# Mutating a nanobody against an ABM domain

A threonine on one of the target's helices offers both a side chain to lean against and a backbone to hydrogen-bond with. Around it lie charged and nonpolar helix residues, with strands and loops nearby. The target is an ABM domain-containing protein from Actinomycetes, and the binder is a nanobody. All structures and binding effects here are computed estimates that experiments would have to confirm.

Target sequence: MDRPCTLTSWRVLPGQVDAFLDTARQLAEVLRQLPGAPGNLTLIQSVEDPAVFHSIGWFHSEGELEAMRRDTAARQLLEHLVTLSAECRPSAHRVIYPDR

Starting nanobody: QVQLQESGGGLVQAGGSLRLSCAASGRIESLNVMGWYRQAPGKERELVATISRSGTPMYADSVRGRFTIARDNAKNTVYLQMNSLNPEDTAVYYCNALRIGEDLTEVTSYWGQGTQVTVSS

In silico complex, binder last:
Amino acid sequence: MDRPCTLTSWRVLPGQVDAFLDTARQLAEVLRQLPGAPGNLTLIQSVEDPAVFHSIGWFHSEGELEAMRRDTAARQLLEHLVTLSAECRPSAHRVIYPDR
Amino acid sequence: QVQLQESGGGLVQAGGSLRLSCAASGRIESLNVMGWYRQAPGKERELVATISRSGTPMYADSVRGRFTIARDNAKNTVYLQMNSLNPEDTAVYYCNALRIGEDLTEVTSYWGQGTQVTVSS
């Protein structure tokens, strides 16, 4: 019931937004293929600062979140997102009330 | 608690080669990614190349095929071999190292002081 999620705030380096978006798309695909219960990635961009993005990783359980953290492809893609960014502020959360 | 010291910069003619080195010291055993960035006068800092702890490299399109990044874990050193240099490669080159926590809630970035690379025509 209380699904875990991750929230990461990013400020992407100039000229790197296209690479960042491509890498995030690849990460979303890896999350959908996780064994057991697939994860999902939501990525939003600030209207006020187009270099600023927020990503939300949605997982079925703590087990699937841990599977992502140990997945070699997912970890490499996350590391690449970090290298394309001037700032990265990750955090972990629980879904309290999903209006869907 | 991590210090990065670059070396190997200098002046070179177009078409030439240089090898940059970055020696890491301090608490280096958990550095996830090391890499090189550069900043030319009047421009913003840009990614050049990175290498993961496992040795997987990644390159900016502008340097792919000309630059090679390598990591020597025994010496705690990362190298950037730069071939076929042109004047557009002129910049201060900065070494970078990233520590990413196991639960992904902590990201720490370490930077060197920079080394000047100047490519004359």
């Amino acid at each position: 019931m209380d699904r875990p999620c991750t929230l990461t705030s990013w400020r992407v380096l100039p000229g790197q937004v296209d690479a960042f978006l491509d890498t995030a798309r690849q990460l979303a695909e890896v999350l959908r293929q996780l064994p057991g219960a697939p994860g999902n990635l939501t990525l939003i961009q600030s209207v006020e600062d187009p270099a600023v993005f927020h990503s939300i990783g949605w997982f079925h359980s703590e087990g699937e979140l841990e599977a992502m953290r140990r997945d070699t492809a997912a970890r490499q893609l996350l590391e690449h997102l970090v290298t394309l960014s001037a700032e990265c502020r990750p955090s972990a959360h629980r879904v309290i009330y999903p209006d869907r | 608690q991590v210090q990065l010291q670059e070396s190997g910069g200098g002046l070179v003619q177009a078409g030439g080669s240089l090898r940059l080195s970055c020696a890491a010291s301090g608490r280096i055993e958990s550095l996830n990614v090391m890499g090189w960035y550069r900043q030319a006068p009047g421009k913003e800092r840009e990614l050049v190349a990175t290498i993961s702890r496992s040795g997987t490299p990644m390159y900016a399109d502008s340097v792919r095929g000309r630059f090679t990044i390598a990591r020597d874990n025994a010496k705690n050193t990362v190298y950037l071999q730069m071939n076929s240099l042109n004047p557009e490669d002129t910049a201060v080159y900065y070494c970078n190292a990233l520590r990413i926590g196991e639960d992904l809630t902590e990201v720490t970035s370490y930077w060197g002081q920079g080394t000047q690379v100047t490519v004359s025509s």

Numbering runs sequentially along each chain and follows no antibody scheme. The threonine is the target's Thr83, met by the binder's Tyr37 and Thr50. Mutations always refer to the binder, whose variable loops are CDR1, CDR2 and CDR3. Each design is built on and compared with the baseline, the best design so far.

## M58L, L98I and T105I

Is this variant a stronger binder?

Result: No, it is predicted to be weaker. In the baseline, Met58 in CDR2 rests against the target's His80, while in CDR3 Leu98 meets the target's Val82 and Thr105 grazes its Pro90. The replacements are all nonpolar but differently shaped. The variant cannot be placed reliably, so the cause is unclear.

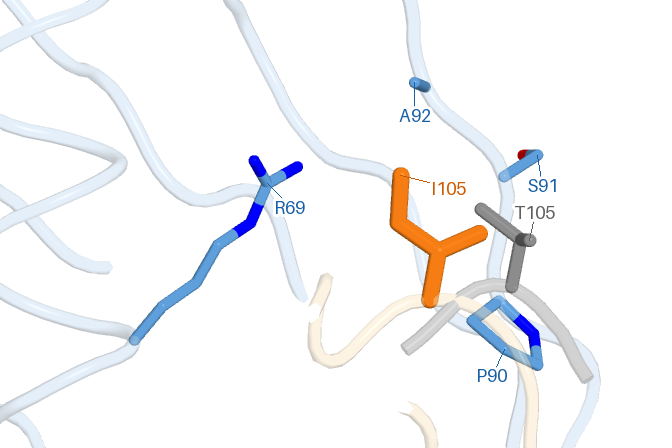
T105I near the target's Pro90, Ser91 and Ala92, with the old side chain gray, the new one orange and target residues blue. Dashes in these pictures mark polar contacts in a single prediction; a bond that most other predictions lack is treated as absent in the text.

## I100S and L104I

Would these CDR3 mutations change how the nanobody binds?

Result: Yes, it is expected to bind much more weakly. Ile100 lies against the target's Glu79, and Leu104 brushes its Arg69 and Leu78. Serine offers far less nonpolar surface than isoleucine, a plausible cost, though the new binding geometry is uncertain.

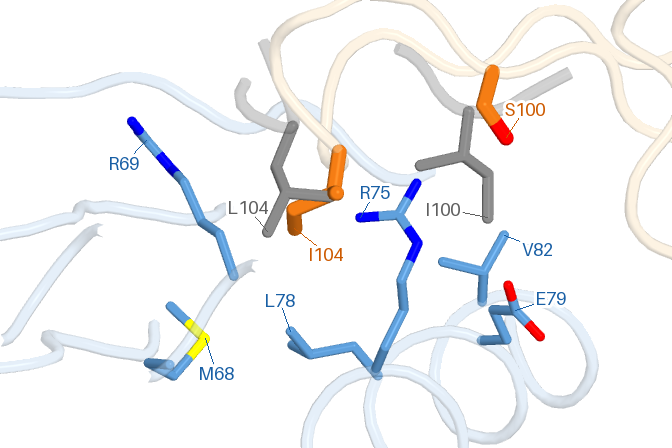
L104I and I100S, laid onto the baseline pose, with the target's Arg69, Leu78 and Glu79.

## L98I, D103R and L104A

What is the verdict on this CDR3 trio?

Result: Strongly detrimental to predicted binding. The backbone of Asp103 hydrogen-bonds to the target's Arg69. Arginine brings a like charge to that spot, alanine shortens position 104, and isoleucine reshapes the side chain facing the target's Val82. No dependable complex emerges to separate these effects.

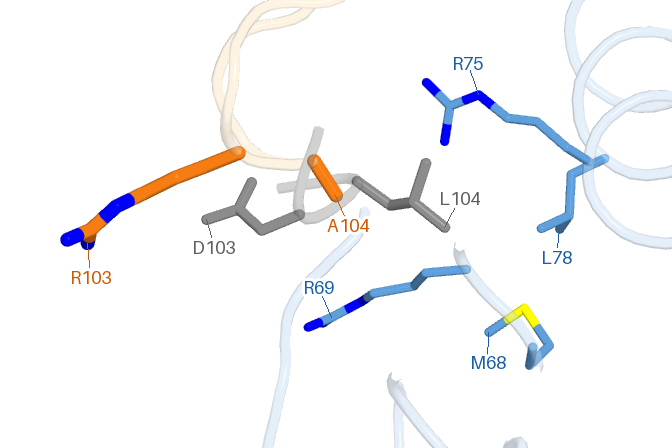
L104A and D103R, overlaid on the baseline pose, near the target's Met68, Arg69 and Leu78.

## S52A, L98Y and L104I

Does this combination make a stronger binder?

Result: No, a much weaker one is predicted. Ser52 in CDR2 has no steady target contact to lose, and Leu104 touches only lightly. Tyrosine may be too bulky where Leu98 meets the target's Val82, but the model is too uncertain to show a clash.

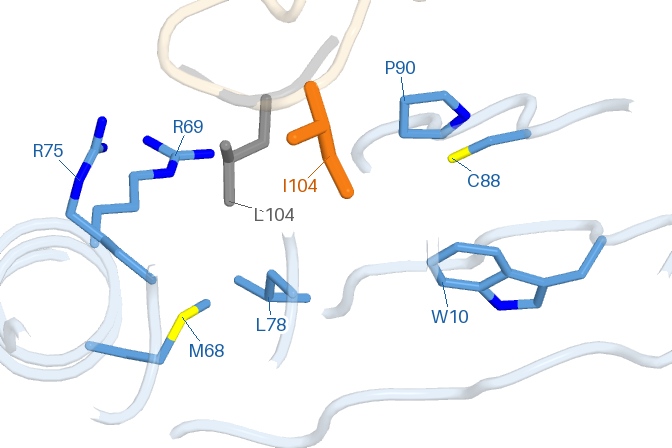
L104I among the target's Met68, Arg69, Arg75 and Leu78.

## T50H, G101W and T105Y

Would these aromatic side chains alter binding?

Result: Yes, the computed binding is weaker. Thr50 in CDR2 sits against the target's Thr83, while Gly101 and Thr105 in CDR3 skim its Arg75 and Pro90, respectively. Rings need more room than these small residues, so crowding is possible, although the variant has no trustworthy placement.

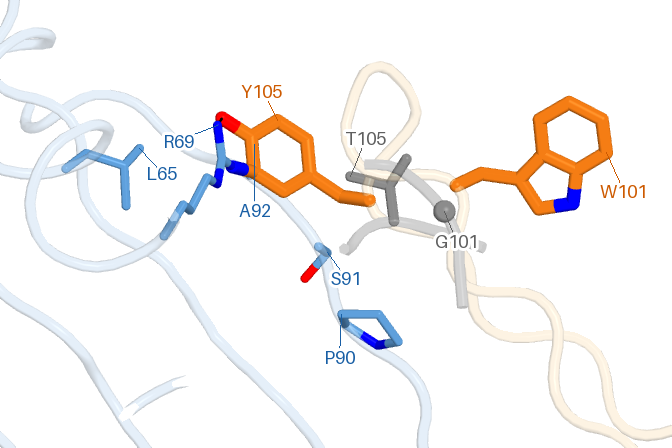
T105Y and G101W with the target's Leu65, Arg69, Pro90 and Ala92.

## S54N, D103R and L104Q

What is the verdict here?

Result: Neutral, by prediction. Arg103 keeps the backbone hydrogen bond to the target's Arg69 and adds salt bridges to its Glu62 and Glu66, but also puts positive charge beside Arg69. Attraction and repulsion may cancel. Gln104 settles against that arginine more firmly than leucine does, and Asn54 in CDR2 just reaches the target's Gln76. The starting design remains the baseline.

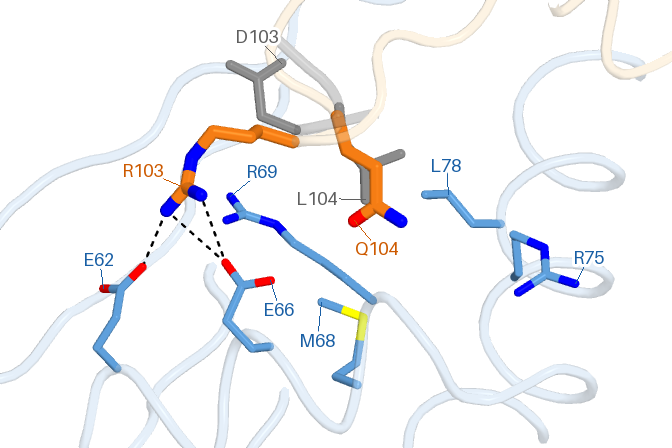
L104Q and D103R with the target's Glu62, Glu66 and Arg69.

## T50N and L104I

Is this pair a stronger binder?

Result: No, it is modelled as weaker. Asparagine lacks the methyl group that Thr50 can offer the target's Thr83, and isoleucine moves the branch at position 104 closer to the backbone. Either could spoil the fit, but the new contacts cannot be read reliably.

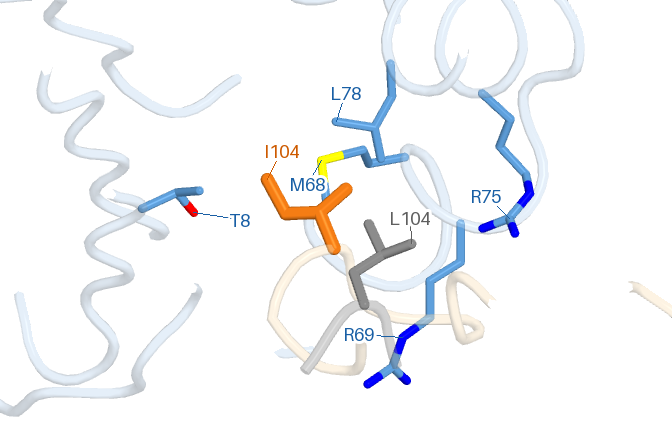
L104I beside the target's Met68, Arg69 and Leu78.

## V33G, I100V and L104K

Would these mutations leave binding any different?

Result: Yes, far weaker in the prediction. Val33 in CDR1 and Ile100 both lean on the target's Glu79, and both lose carbon. Lysine also brings positive charge toward the target's Arg69 and Arg75. Lost packing and repulsion are reasonable suspects, with no settled pose to confirm them.

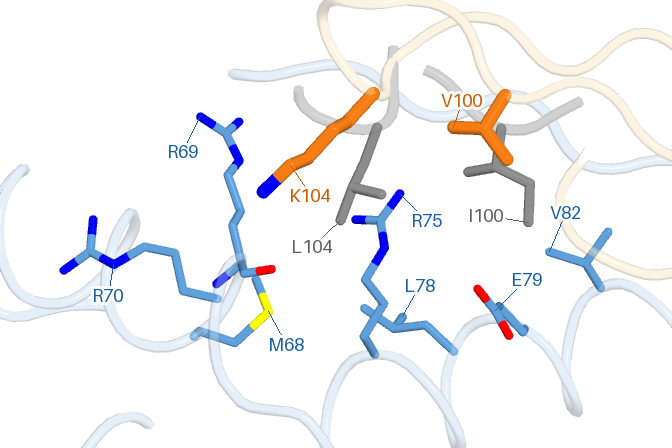
L104K and I100V, superimposed on the baseline pose, with the target's Arg69, Arg75 and Glu79.

## M58H, L98I and L104Q

What is the verdict on this set?

Result: Strongly beneficial to predicted binding. His58 takes over methionine's contact with the target's His80. Ile98 keeps the contact with the target's Val82 and also reaches its Thr83, as the binder's Val33 and Leu47 now do. Gln104 turns a glancing touch into packing against the target's Arg69 and Leu78, where a long, neutral, polar side chain seems well suited.

L98I and L104Q have each appeared without a gain, so His58 or the combination may be responsible. This design becomes the baseline.

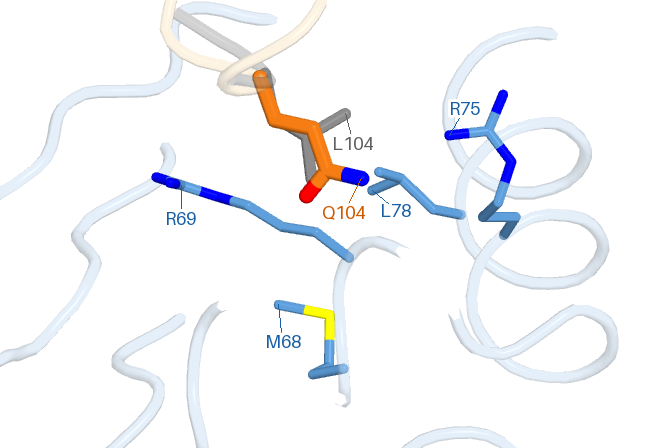
L104Q with the target's Met68, Arg69, Arg75 and Leu78.

## I98L and Q104W

Does this variant bind more strongly?

Result: No, it is expected to bind about as well. Leu98 retains the target's Val82 but gives up its Thr83, and Trp104 retains the target's Leu78 but gives up its Arg69. Unless the effects offset each other, neither lost contact is essential. This hints that His58, still present, matters to the previous gain. Ile98 and Gln104 stay in the baseline.

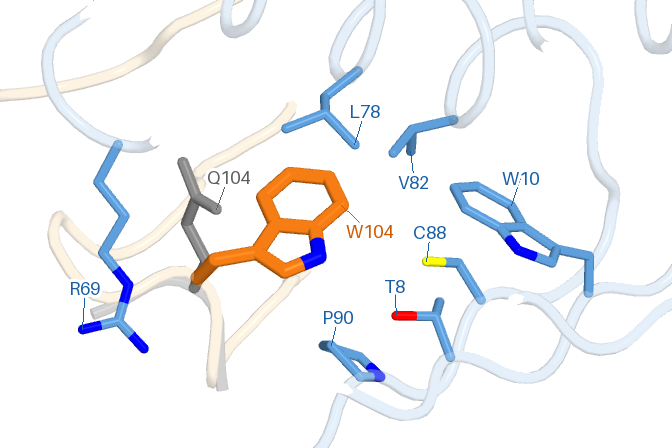
Q104W with the target's Trp10, Arg69, Leu78 and Pro90.

## N32F, S52T and D103S

Would binding differ with these mutations?

Result: Yes, it is computed to be much weaker. Phe32 in CDR1 adds the target's Arg75 to the existing Glu79 contact, Thr52 still grazes that glutamate, and Ser103 keeps the backbone bond to the target's Arg69.

Elsewhere, the binder's Thr105 gains the target's Ala92, but its Glu44, Leu47 and Val107 lose the target's Pro14, Thr83 and Cys88, respectively. The nanobody may be shifting at the expense of the wider interface.

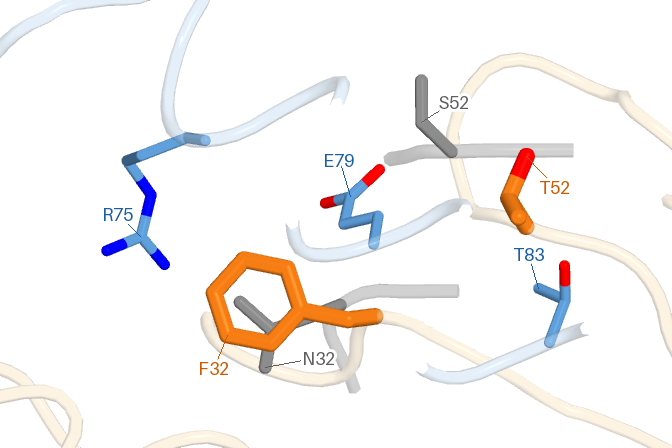
N32F and S52T near the target's Arg75, Glu79 and Thr83.

## S52T, D103G and V107D

What is the verdict on these three?

Result: Highly detrimental, as modelled. Val107 in CDR3 lies on a nonpolar patch formed by the target's Val82, Cys88 and Pro90, where a charged aspartate would be costly to bury. Glycine may loosen the backbone that bonds to the target's Arg69, while position 52 has little contact at stake. The variant's placement is too uncertain to test these ideas.

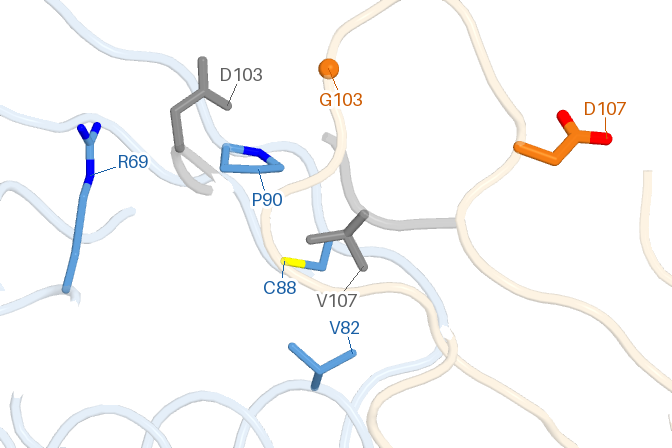
V107D and D103G, laid onto the baseline pose, with the target's Arg69, Val82, Cys88 and Pro90.

## T56I and S109F

Is this double mutant a stronger binder?

Result: Yes, it is predicted to be much stronger. Ser109 in CDR3 makes no steady contact, whereas Phe109 spreads across the target's Val82, Glu87 and Cys88, spanning helix and strand. Ile56 in CDR2 only brushes the target's Gln76, as threonine does. Covering nonpolar surface with the ring is the likelier explanation, though it is not tested alone. Both mutations enter the baseline.

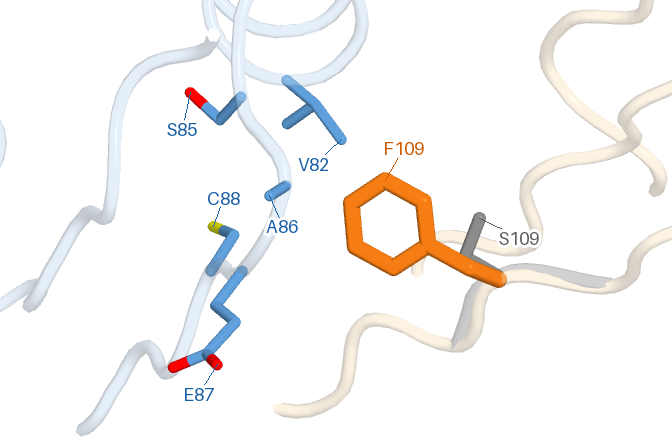
S109F with the target's Val82, Ser85, Glu87 and Cys88.

## T50H and Q104K

Would this pair change binding?

Result: Yes, much weaker binding is expected. Histidine may crowd the target's Thr83 where Thr50 fits, and lysine replaces a neutral amide with a positive charge beside the target's Arg69. Both mutations also appear in earlier setbacks, but without a credible pose neither can be singled out.

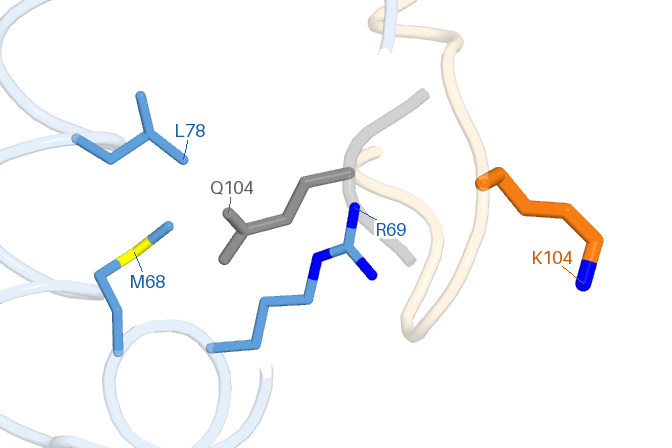
Q104K, overlaid on the baseline pose, beside the target's Met68, Arg69 and Leu78.

## S54F and F109K

What is the verdict on this pair?

Result: Detrimental to computed binding. Lys109 still touches the target's Val82 and hydrogen-bonds to the backbone there and at Ser85, but loses the ring's contacts with the target's Glu87 and Cys88. Phe54 merely skims the target's Arg75 and Gln76. Although the binder's Asn32 also gains a hydrogen bond to the target's Glu79, the polar gains apparently do not repay the lost packing.

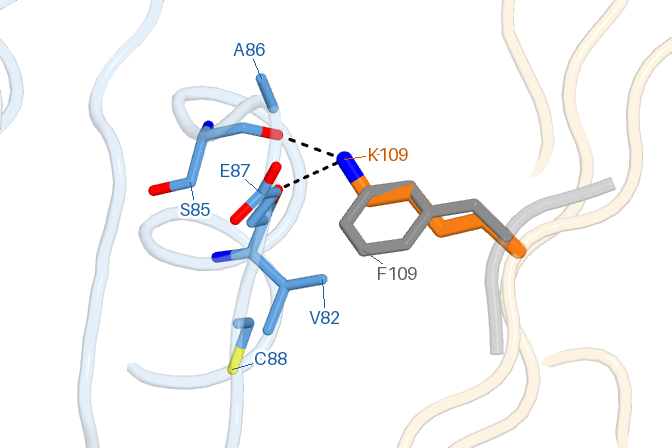
F109K with the target's Val82, Ser85, Glu87 and Cys88.

## V33I and D103L

Do these mutations strengthen binding?

Result: No, they are predicted to weaken it. Ile33 meets the target's Glu79 and Thr83 just as valine does, and Leu103 preserves the backbone bond to its Arg69. The contacts do not explain the decline.

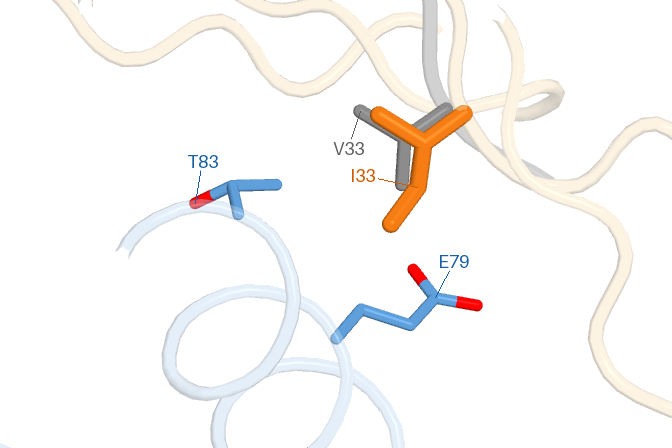
V33I beside the target's Glu79 and Thr83.

## I98V, E106D and F109H

Would these CDR3 mutations make a difference?

Result: Yes, modelled binding is weaker. Val98 loses the target's Thr83, and the smaller, more polar His109 loses its Glu87 and Cys88. Both still touch the target's Val82, which the binder's Val107 now also meets. Asp106 grazes the target's Pro90, as glutamate does. Reduced coverage of the strand is a plausible cause.

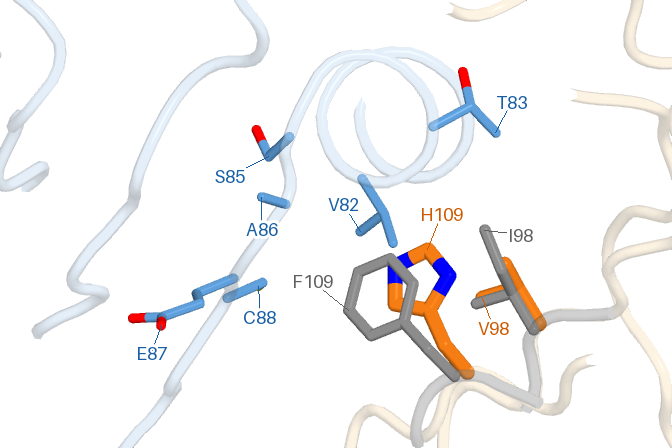
F109H and I98V with the target's Val82, Thr83, Glu87 and Cys88.

## E29F, P57E and G101S

What is the verdict on one mutation in each CDR?

Result: Beneficial to predicted binding. None of these positions holds a steady target contact before or after, so direct contacts cannot account for the gain. A change in loop shape or flexibility is possible. All three mutations join the baseline.

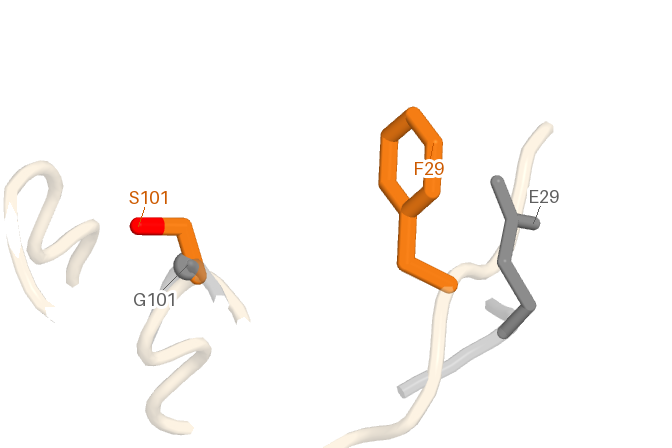
E29F and G101S, with no target residue close enough to be drawn.

## I100T and F109L

Is this variant a tighter binder?

Result: No, it is expected to be far weaker. Threonine puts a smaller, polar group where Ile100 meets the target's Glu79. Leucine stays nonpolar but lacks the broad face Phe109 presents to the target's Val82, Glu87 and Cys88. Both could cost packing, though the complex is not resolved with confidence.

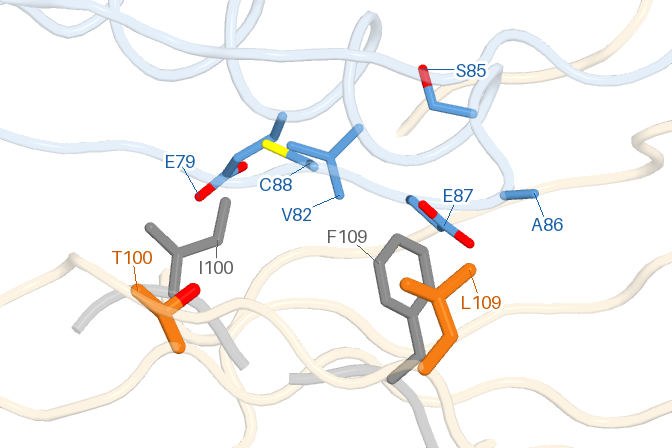
F109L and I100T with the target's Glu79, Val82, Glu87 and Cys88.

## What does this target want from a binder?

The best design carries E29F, T56I, P57E, M58H, L98I, G101S, L104Q and S109F. Its interface is confidently modelled, and it is predicted to bind much more strongly than the starting nanobody.

Final sequence: QVQLQESGGGLVQAGGSLRLSCAASGRIFSLNVMGWYRQAPGKERELVATISRSGIEHYADSVRGRFTIARDNAKNTVYLQMNSLNPEDTAVYYCNAIRISEDQTEVTFYWGQGTQVTVSS

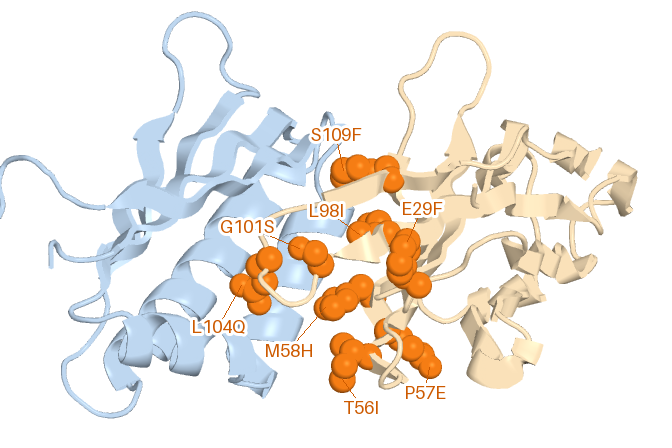
The final complex, with the target pale blue, the binder pale orange and side chains that differ from the start as orange spheres.

The predictions favor close packing along the target's helix from Glu79 to Thr83. The binder's Val33 and Ile100 lie against Glu79, and its Asn32 hydrogen-bonds to it. The target's Thr83 is surrounded by the binder's Val33, Leu47, Thr50 and Ile98, with Tyr37 bonding to its backbone. Histidine at binder position 58 both touches and hydrogen-bonds to the target's His80.

On the target's neighboring Val82, Cys88 and Pro90, the predictions favor nonpolar side chains from the binder: isoleucine or leucine at 98, valine at 107 and phenylalanine at 109. Near the target's Arg69 and Leu78, they favor a backbone hydrogen bond from binder position 103 and glutamine at 104, with tryptophan apparently tolerated. At the edges, the binder's Tyr37, Glu44 and Ile56 meet the target's Leu13, Pro14 and Gln76, respectively.

The predictions disfavor designs that shrink the binder's Ile100, replace Thr50 or Phe109, or put lysine at 104 or aspartate at 107. Because mutations always come in groups, these preferences are inferences. Extra salt bridges or hydrogen bonds do not by themselves ensure better predicted binding, and the safer course appears to be keeping the packing intact.